# Designing a minibinder for a DUF465 protein

The target is a DUF465 domain-containing protein from *Aliiruegeria lutimaris*.

Target sequence: MDFKKFTARMHDYHERLEKHKAHPIESCHVREILARLEAKEAQLQAKLDAAHKQDKRERISGKLKTVGTQISRARHLLREVENAA

Starting minibinder: MSEEEEFKKEAKEGIEIIKEEIKKYPESEILSDEDAEKVAREFLFFKNLKLLGAQIEVDEHPKDAKKIFKKVAKERKKYFISAIESAALKKLQ

Here is the predicted structure of the unmutated complex.
Amino acid sequence: MDFKKFTARMHDYHERLEKHKAHPIESCHVREILARLEAKEAQLQAKLDAAHKQDKRERISGKLKTVGTQISRARHLLREVENAA
Amino acid sequence: MSEEEEFKKEAKEGIEIIKEEIKKYPESEILSDEDAEKVAREFLFFKNLKLLGAQIEVDEHPKDAKKIFKKVAKERKKYFISAIESAALKKLQ
Repeated sequence: MDFKKFTARMHDYHERLEKHKAHPIESCHVREILARLEAKEAQLQAKLDAAHKQDKRERISGKLKTVGTQISRARHLLREVENAA
Repeated sequence: MSEEEEFKKEAKEGIEIIKEEIKKYPESEILSDEDAEKVAREFLFFKNLKLLGAQIEVDEHPKDAKKIFKKVAKERKKYFISAIESAALKKLQ
């Protein structure tokens, strides 16, 4: 085994472990996902408020239910990363 | 049952499944049960985060769904293997 290649591989693995365990970037990634979901929820709500046909309103309401579930899961992940910090 | 309680039940079940998958890797032989559980918790968090991101990306780009989920599966496998190897390396120090 090439010693230089082995040493580089070990350094890379150590860096990834440190970034995962305590790295603030993971919290930022969850917050970014949550922000995108909340923006999508606001957009869908605006579309629902403007919609008059019942079939269109039902389709938008279904999408809002899906986004609501995604937001709930994102908030759970955010609590997990913040409690681990 | 609240959503929080349901998430915790899912997490407990997922951690046990992942601990069994960890045993399939030779590097895991030196890991204690506590070490393996820690790796499983870290991988479960990574897995859930990447899945959620993939679902959002698919909603925005539905024609790319297969490509998106394939990419995420590769990222999860690389992360999983790296997490096991890193834990084993740490034990050797």

Every structure and binding outcome here is a computed prediction, with no measured affinity behind it.

## The binder's fourth helix and position 56

The first design, S86K, is predicted to be harmless but no improvement. In the binder's fourth helix, S86 rests against target Y13, whereas the longer lysine reaches target L17. Binder L49 also loses touch with target L77. The starting design remains the running best.

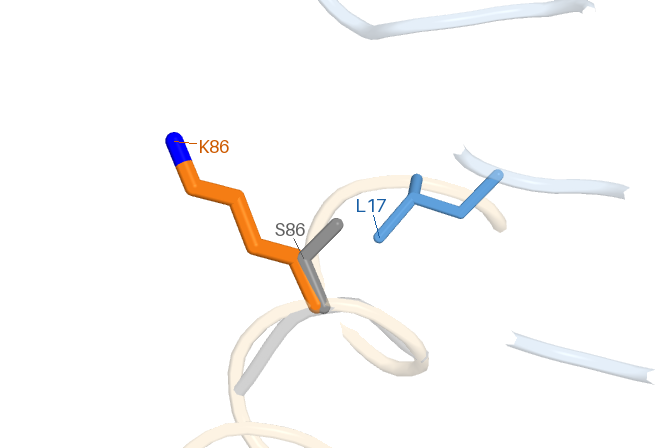
S86K beside target L17, with the old binder overlaid on the new pose, the old side chain in gray, the new in orange and target residues in blue. These views use one predicted model apiece and draw its polar contacts as dashes; only those that persist from model to model count as bonds in the text.

I56K is expected to hurt badly. I56, in the binder's third helix, sits against the hydrophobic target residues I33 and L37. With lysine there, the binder cannot be placed reliably, so no new contacts can be read. Burying a charge against this patch is probably costly, and I56 stays.

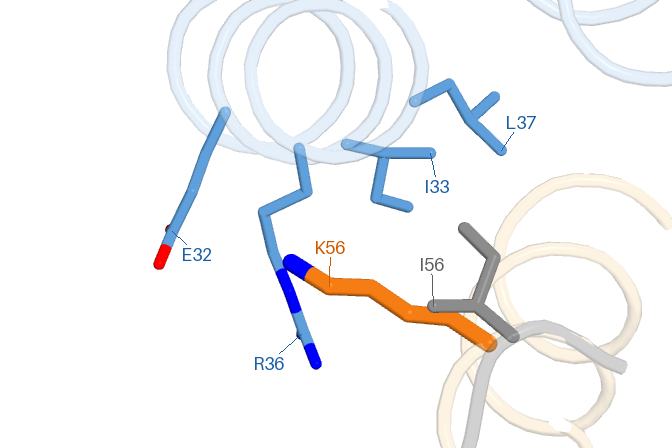
I56K overlaid on the earlier pose, near target E32, I33, R36 and L37.

S86Q is predicted to be advantageous. Glutamine gives up serine's contact with target Y13 and lies along M10, H14 and L17, while binder F45 picks up target E26. Lysine also reached L17, so the benefit may come from covering more of this helix with an uncharged side chain. This design becomes the running best.

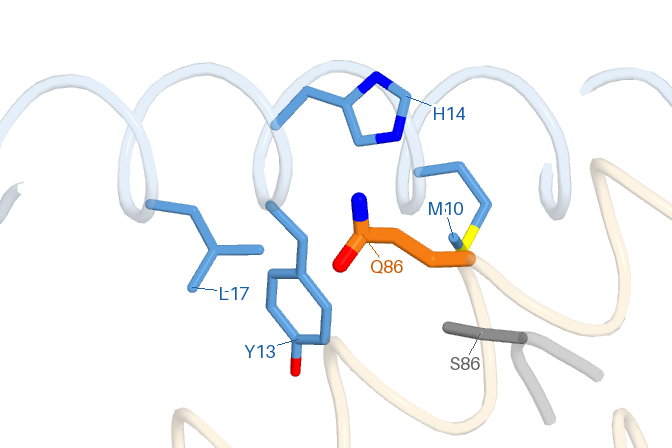
S86Q with target M10, Y13, H14 and L17.

One turn along the binder helix, L89V is predicted to be tolerated, without a gain. Leucine touches target F6 and M10, while the shorter valine meets Y13 in a shifted pose. Binder F45, F46 and L49 gain target I25, but F45 loses target E26 and binder E85 loses its salt bridge to target R9. These exchanges may cancel out, and L89 is kept.

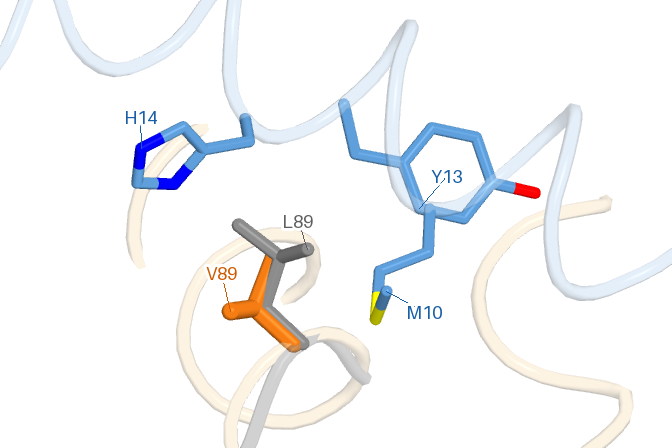
L89V with target M10, Y13 and H14, the old binder overlaid on the new pose.

## Around the target's arginines

N48A/E85D is predicted to be very damaging. In the running best, binder N48 touches target L77, and binder E85 lies against target R9, M10 and Y13, forming a salt bridge with R9. The new design has no dependable pose. Both changes shorten a side chain and could break contacts, but their effects cannot be separated. Neither is kept.

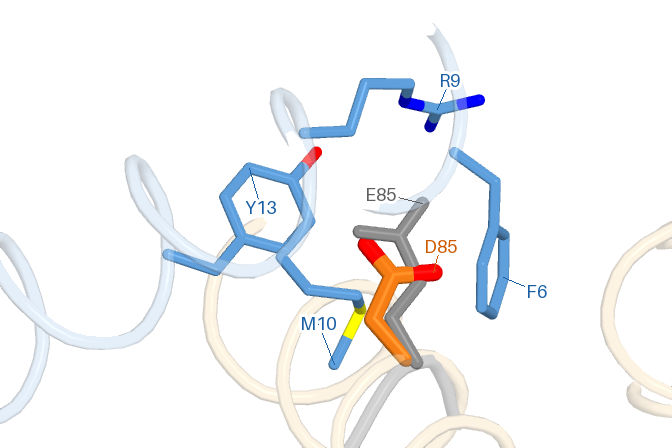
E85D overlaid on the earlier pose, near target F6, R9, M10 and Y13.

The next design, E4F/L89S, is expected to hurt severely. E4, in the binder's first helix, hydrogen-bonds to target H76 and pairs with target R79, while binder L89 covers target F6 and M10. Phenylalanine cannot form a salt bridge, and serine offers little hydrophobic surface. Either loss could explain why no convincing complex emerges, and both changes are dropped.

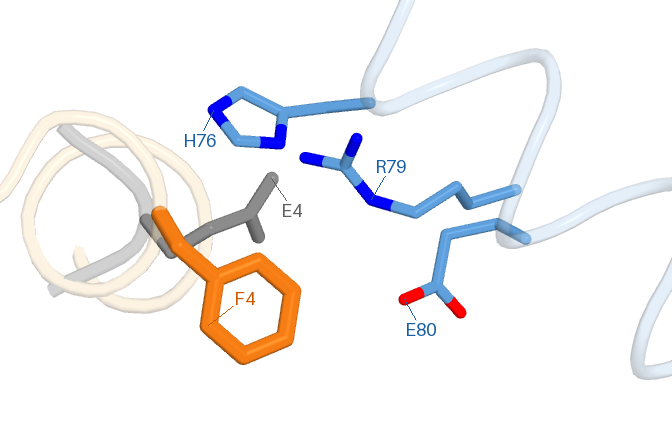
E4F with target H76, R79 and E80.

E10Q is predicted to be highly harmful. Binder E10 forms a salt bridge with target R73, and with glutamine the binder's placement becomes uncertain. Because the two side chains are nearly the same shape, the negative charge is probably what matters. E10 stays.

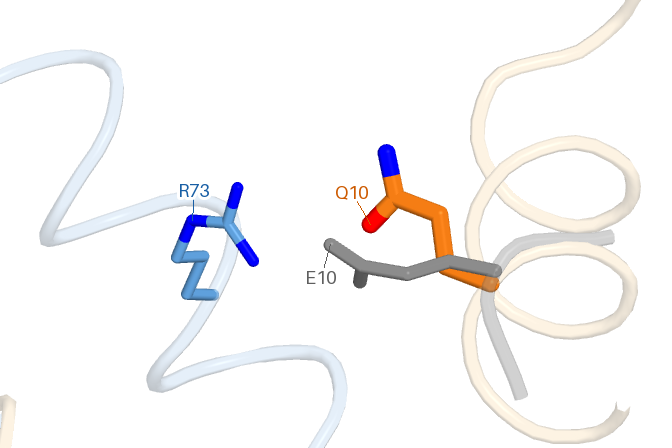
E10Q beside target R73.

## The patch at target I33 and L37

Back at binder position 56, I56Y is predicted to be strongly damaging. Isoleucine's contacts with target I33 and L37 give way to a model with no trustworthy arrangement. Tyrosine is uncharged, so its rigid ring and polar tip may simply fit this space poorly. The change is discarded.

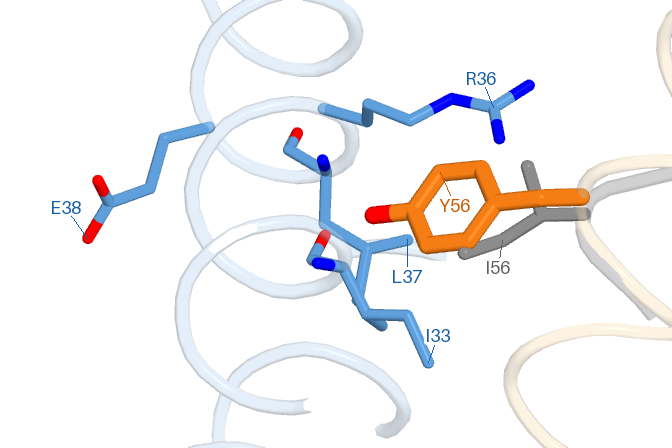
I56Y overlaid on the earlier pose, near target I33, R36, L37 and E38.

I56L is expected to help. Leucine keeps target I33 and L37 and adds R36. Elsewhere, binder Q55 gains a hydrogen bond to target Q70, and binder E4 settles against target H76. Taken with lysine and tyrosine, this suggests a site for a medium-sized aliphatic residue, with leucine's branching fitting better than isoleucine's. The running best now carries S86Q/I56L.

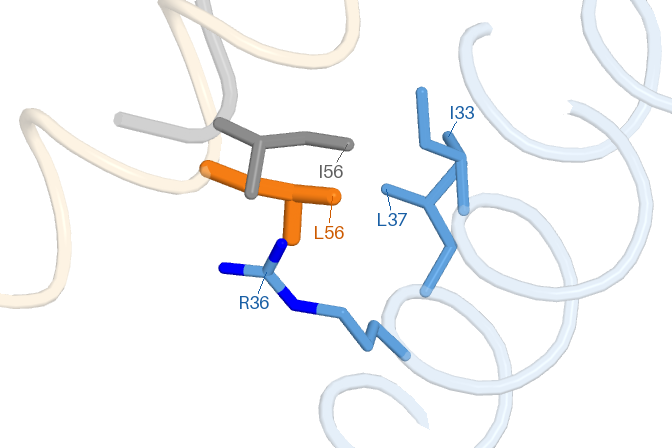
I56L with target I33, R36 and L37.

## Along the target's helices

E3D/N48T is predicted to be helpful. Binder E3 hydrogen-bonds to target S72, which the shorter aspartate only grazes, and threonine at 48 keeps asparagine's contact with target L77. Binder Y79 gains contact with target H23, including a backbone hydrogen bond. Meanwhile, binder E4 loses its hydrogen bond to target H76, and binder F7 leaves target S72. Threonine's methyl group may suit L77, but neither change can be credited alone. Both join the running best.

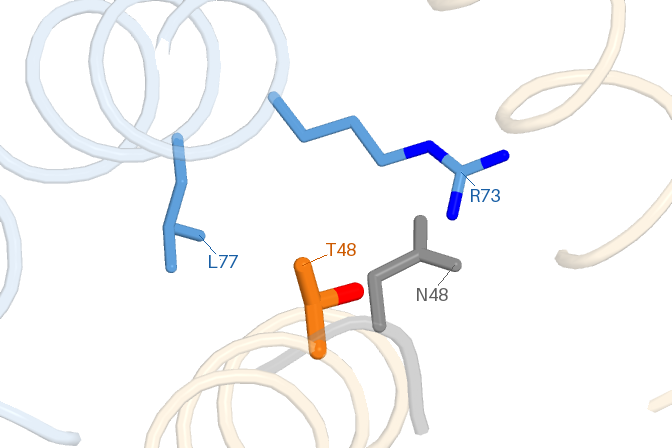
N48T with target R73 and L77.

E85K is predicted to be harmful. In the running best, binder E85 lies against target Y13, and its salt bridge is now to target R16. Lysine makes no lasting contact with the target. Reversing the charge likely turns attraction to the arginine into repulsion, and E85 is retained.

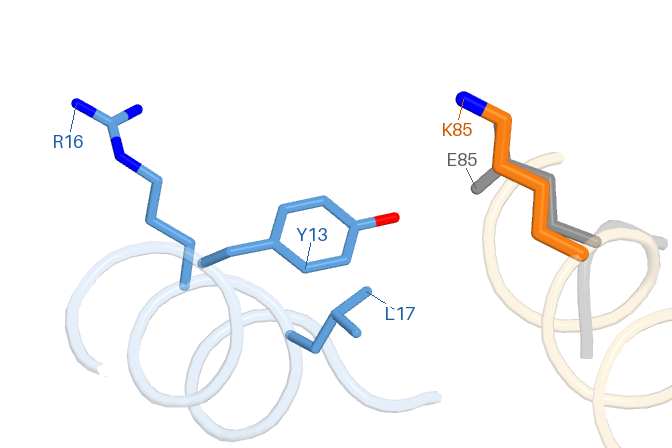
E85K with target Y13, R16 and L17.

L49Y is expected to hurt a great deal. L49, in the binder's third helix, nestles among target I25, H29, V30, I33 and L77. Tyrosine keeps all but L77, yet binder F46 also loses target I25, and binder Y79 loses target H23 and its hydrogen bond. The larger ring may pry neighbouring parts of the interface apart, so L49 stays.

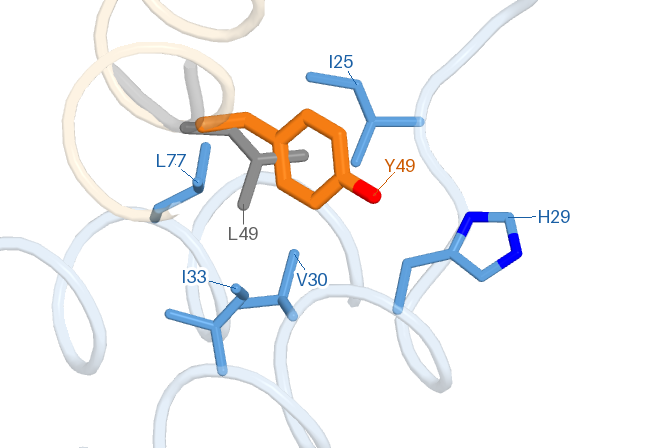
L49Y with target I25, H29, V30, I33 and L77.

In the binder's first helix, F7E is predicted to be severely damaging. F7 leans on target H76, and the glutamate design finds no reliable way to dock. Although target arginines lie nearby, an extra acid apparently cannot replace the aromatic surface. F7 is kept.

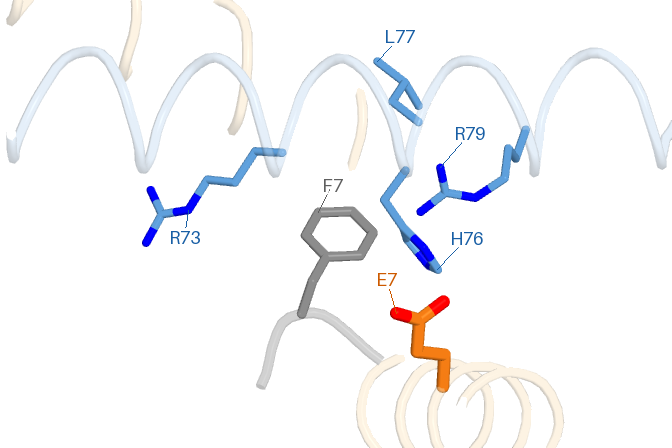
F7E overlaid on the earlier pose, near target R73, H76, L77 and R79.

## The target's loop and the edges of the interface

E42Q/F45E is predicted to be advantageous. Binder E42 only brushes target P24, whereas glutamine rests against it and hydrogen-bonds to the backbone of target A22. At binder position 45, glutamate keeps target I25 and L77 but loses phenylalanine's contacts with E80 and V81, and puts its charge near the similarly charged E80. Binder E4 regains its hydrogen bond to target H76, F7 returns to target S72, and T48 reaches target R73.

Glutamine's amide can donate a hydrogen bond to a backbone carbonyl, which glutamate normally cannot. That could explain the gain, although the changes are not tested separately. The pair is carried into the running best.

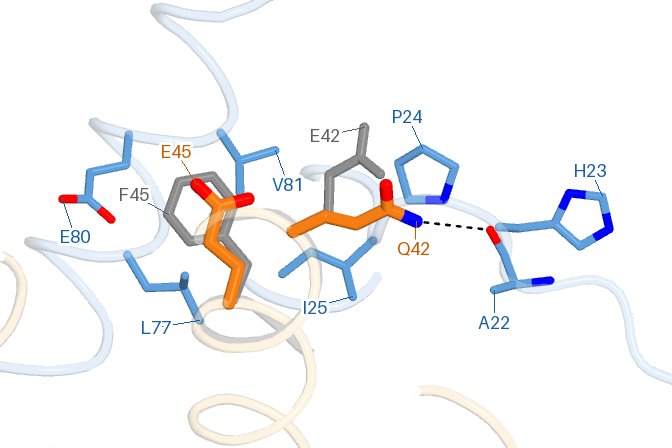
E42Q/F45E with target A22, H23, P24, I25, L77, E80 and V81.

E45R is predicted to be tolerated, leaving the outcome about the same. Arginine touches target I25 and L77 as glutamate does and removes the like-charge pairing with target E80, while binder L52 loses target I33. The carbon stem of either side chain may matter more here than its charge. E45 remains.

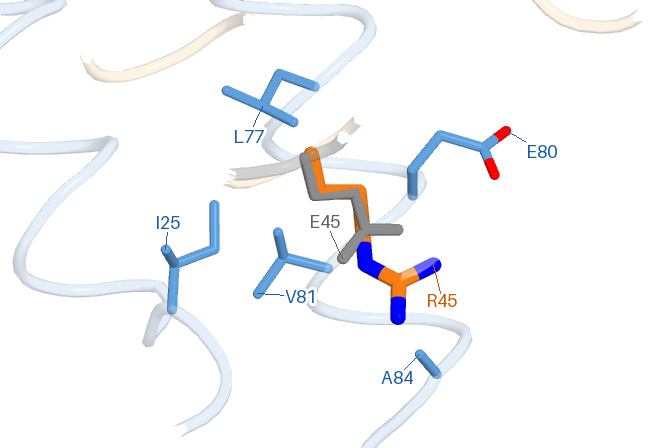
E45R with target I25, L77, E80, V81 and A84.

D3H is expected neither to help nor to hurt. In the running best, binder D3 hydrogen-bonds to target S72, whereas histidine simply rests against it. This bond near the binder's N-terminus seems dispensable, and the change is not adopted.

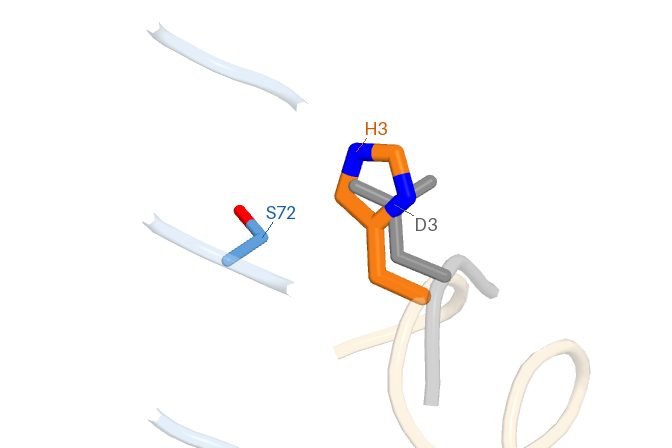
D3H beside target S72.

E60I is predicted to be very harmful. E60, in the binder's third helix, forms a salt bridge with target R36, and the isoleucine design has no credible bound pose. Although the hydrophobic patch around binder L56 is only a turn away, this position appears to need its acid. E60 is kept.

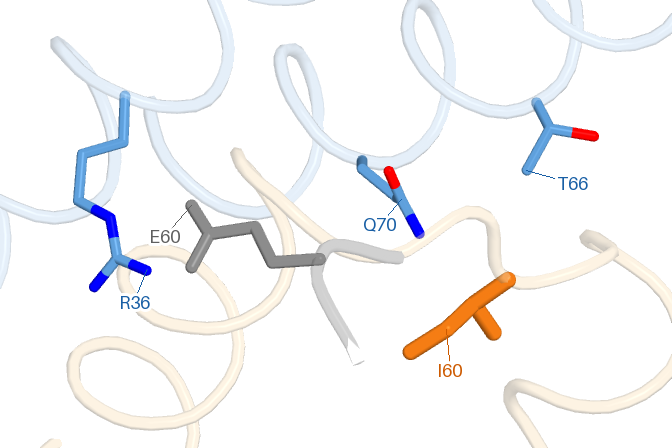
E60I overlaid on the earlier pose, near target R36, T66 and Q70.

## The whole interface

The best design overall carries E3D/E42Q/F45E/N48T/I56L/S86Q. It is predicted to be far better than the start, and its interface is modelled with confidence.

Final sequence: MSDEEEFKKEAKEGIEIIKEEIKKYPESEILSDEDAEKVARQFLEFKTLKLLGAQLEVDEHPKDAKKIFKKVAKERKKYFISAIEQAALKKLQ

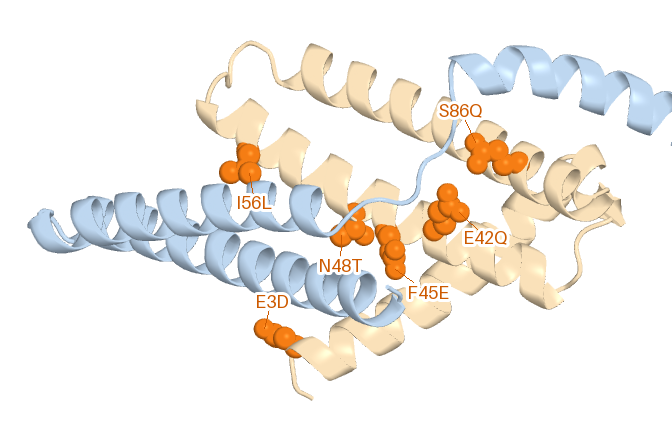
The final complex, with the target in pale blue, the binder in pale orange and side chains that differ from the start as orange spheres.

The predictions favor a hydrophobic center built from medium-sized aliphatic side chains. Binder L49 sits among target I25, H29, V30, I33 and L77, and binder L56 meets target I33, R36 and L37. Tyrosine is best avoided at both positions, as is lysine at 56. Binder F7 supplies a ring against target H76 that glutamate cannot replace.

Around this center, the models favor acids facing the target's arginines: binder E10 with R73, E60 with R36, and E85 with R16. Removing or reversing these charges is expected to hurt. Binder E4 pairs similarly with target R79, though it is never changed alone.

Uncharged polar residues appear to suit the target's loop, where binder Q42 and Q86 both hydrogen-bond to the backbone of A22 in the final model. Only Q86 shows its predicted benefit in isolation, since Q42 and T48 each arrive with another change. Binder positions 3, 45 and 89 allow more freedom, accepting histidine, arginine and valine respectively with little predicted effect.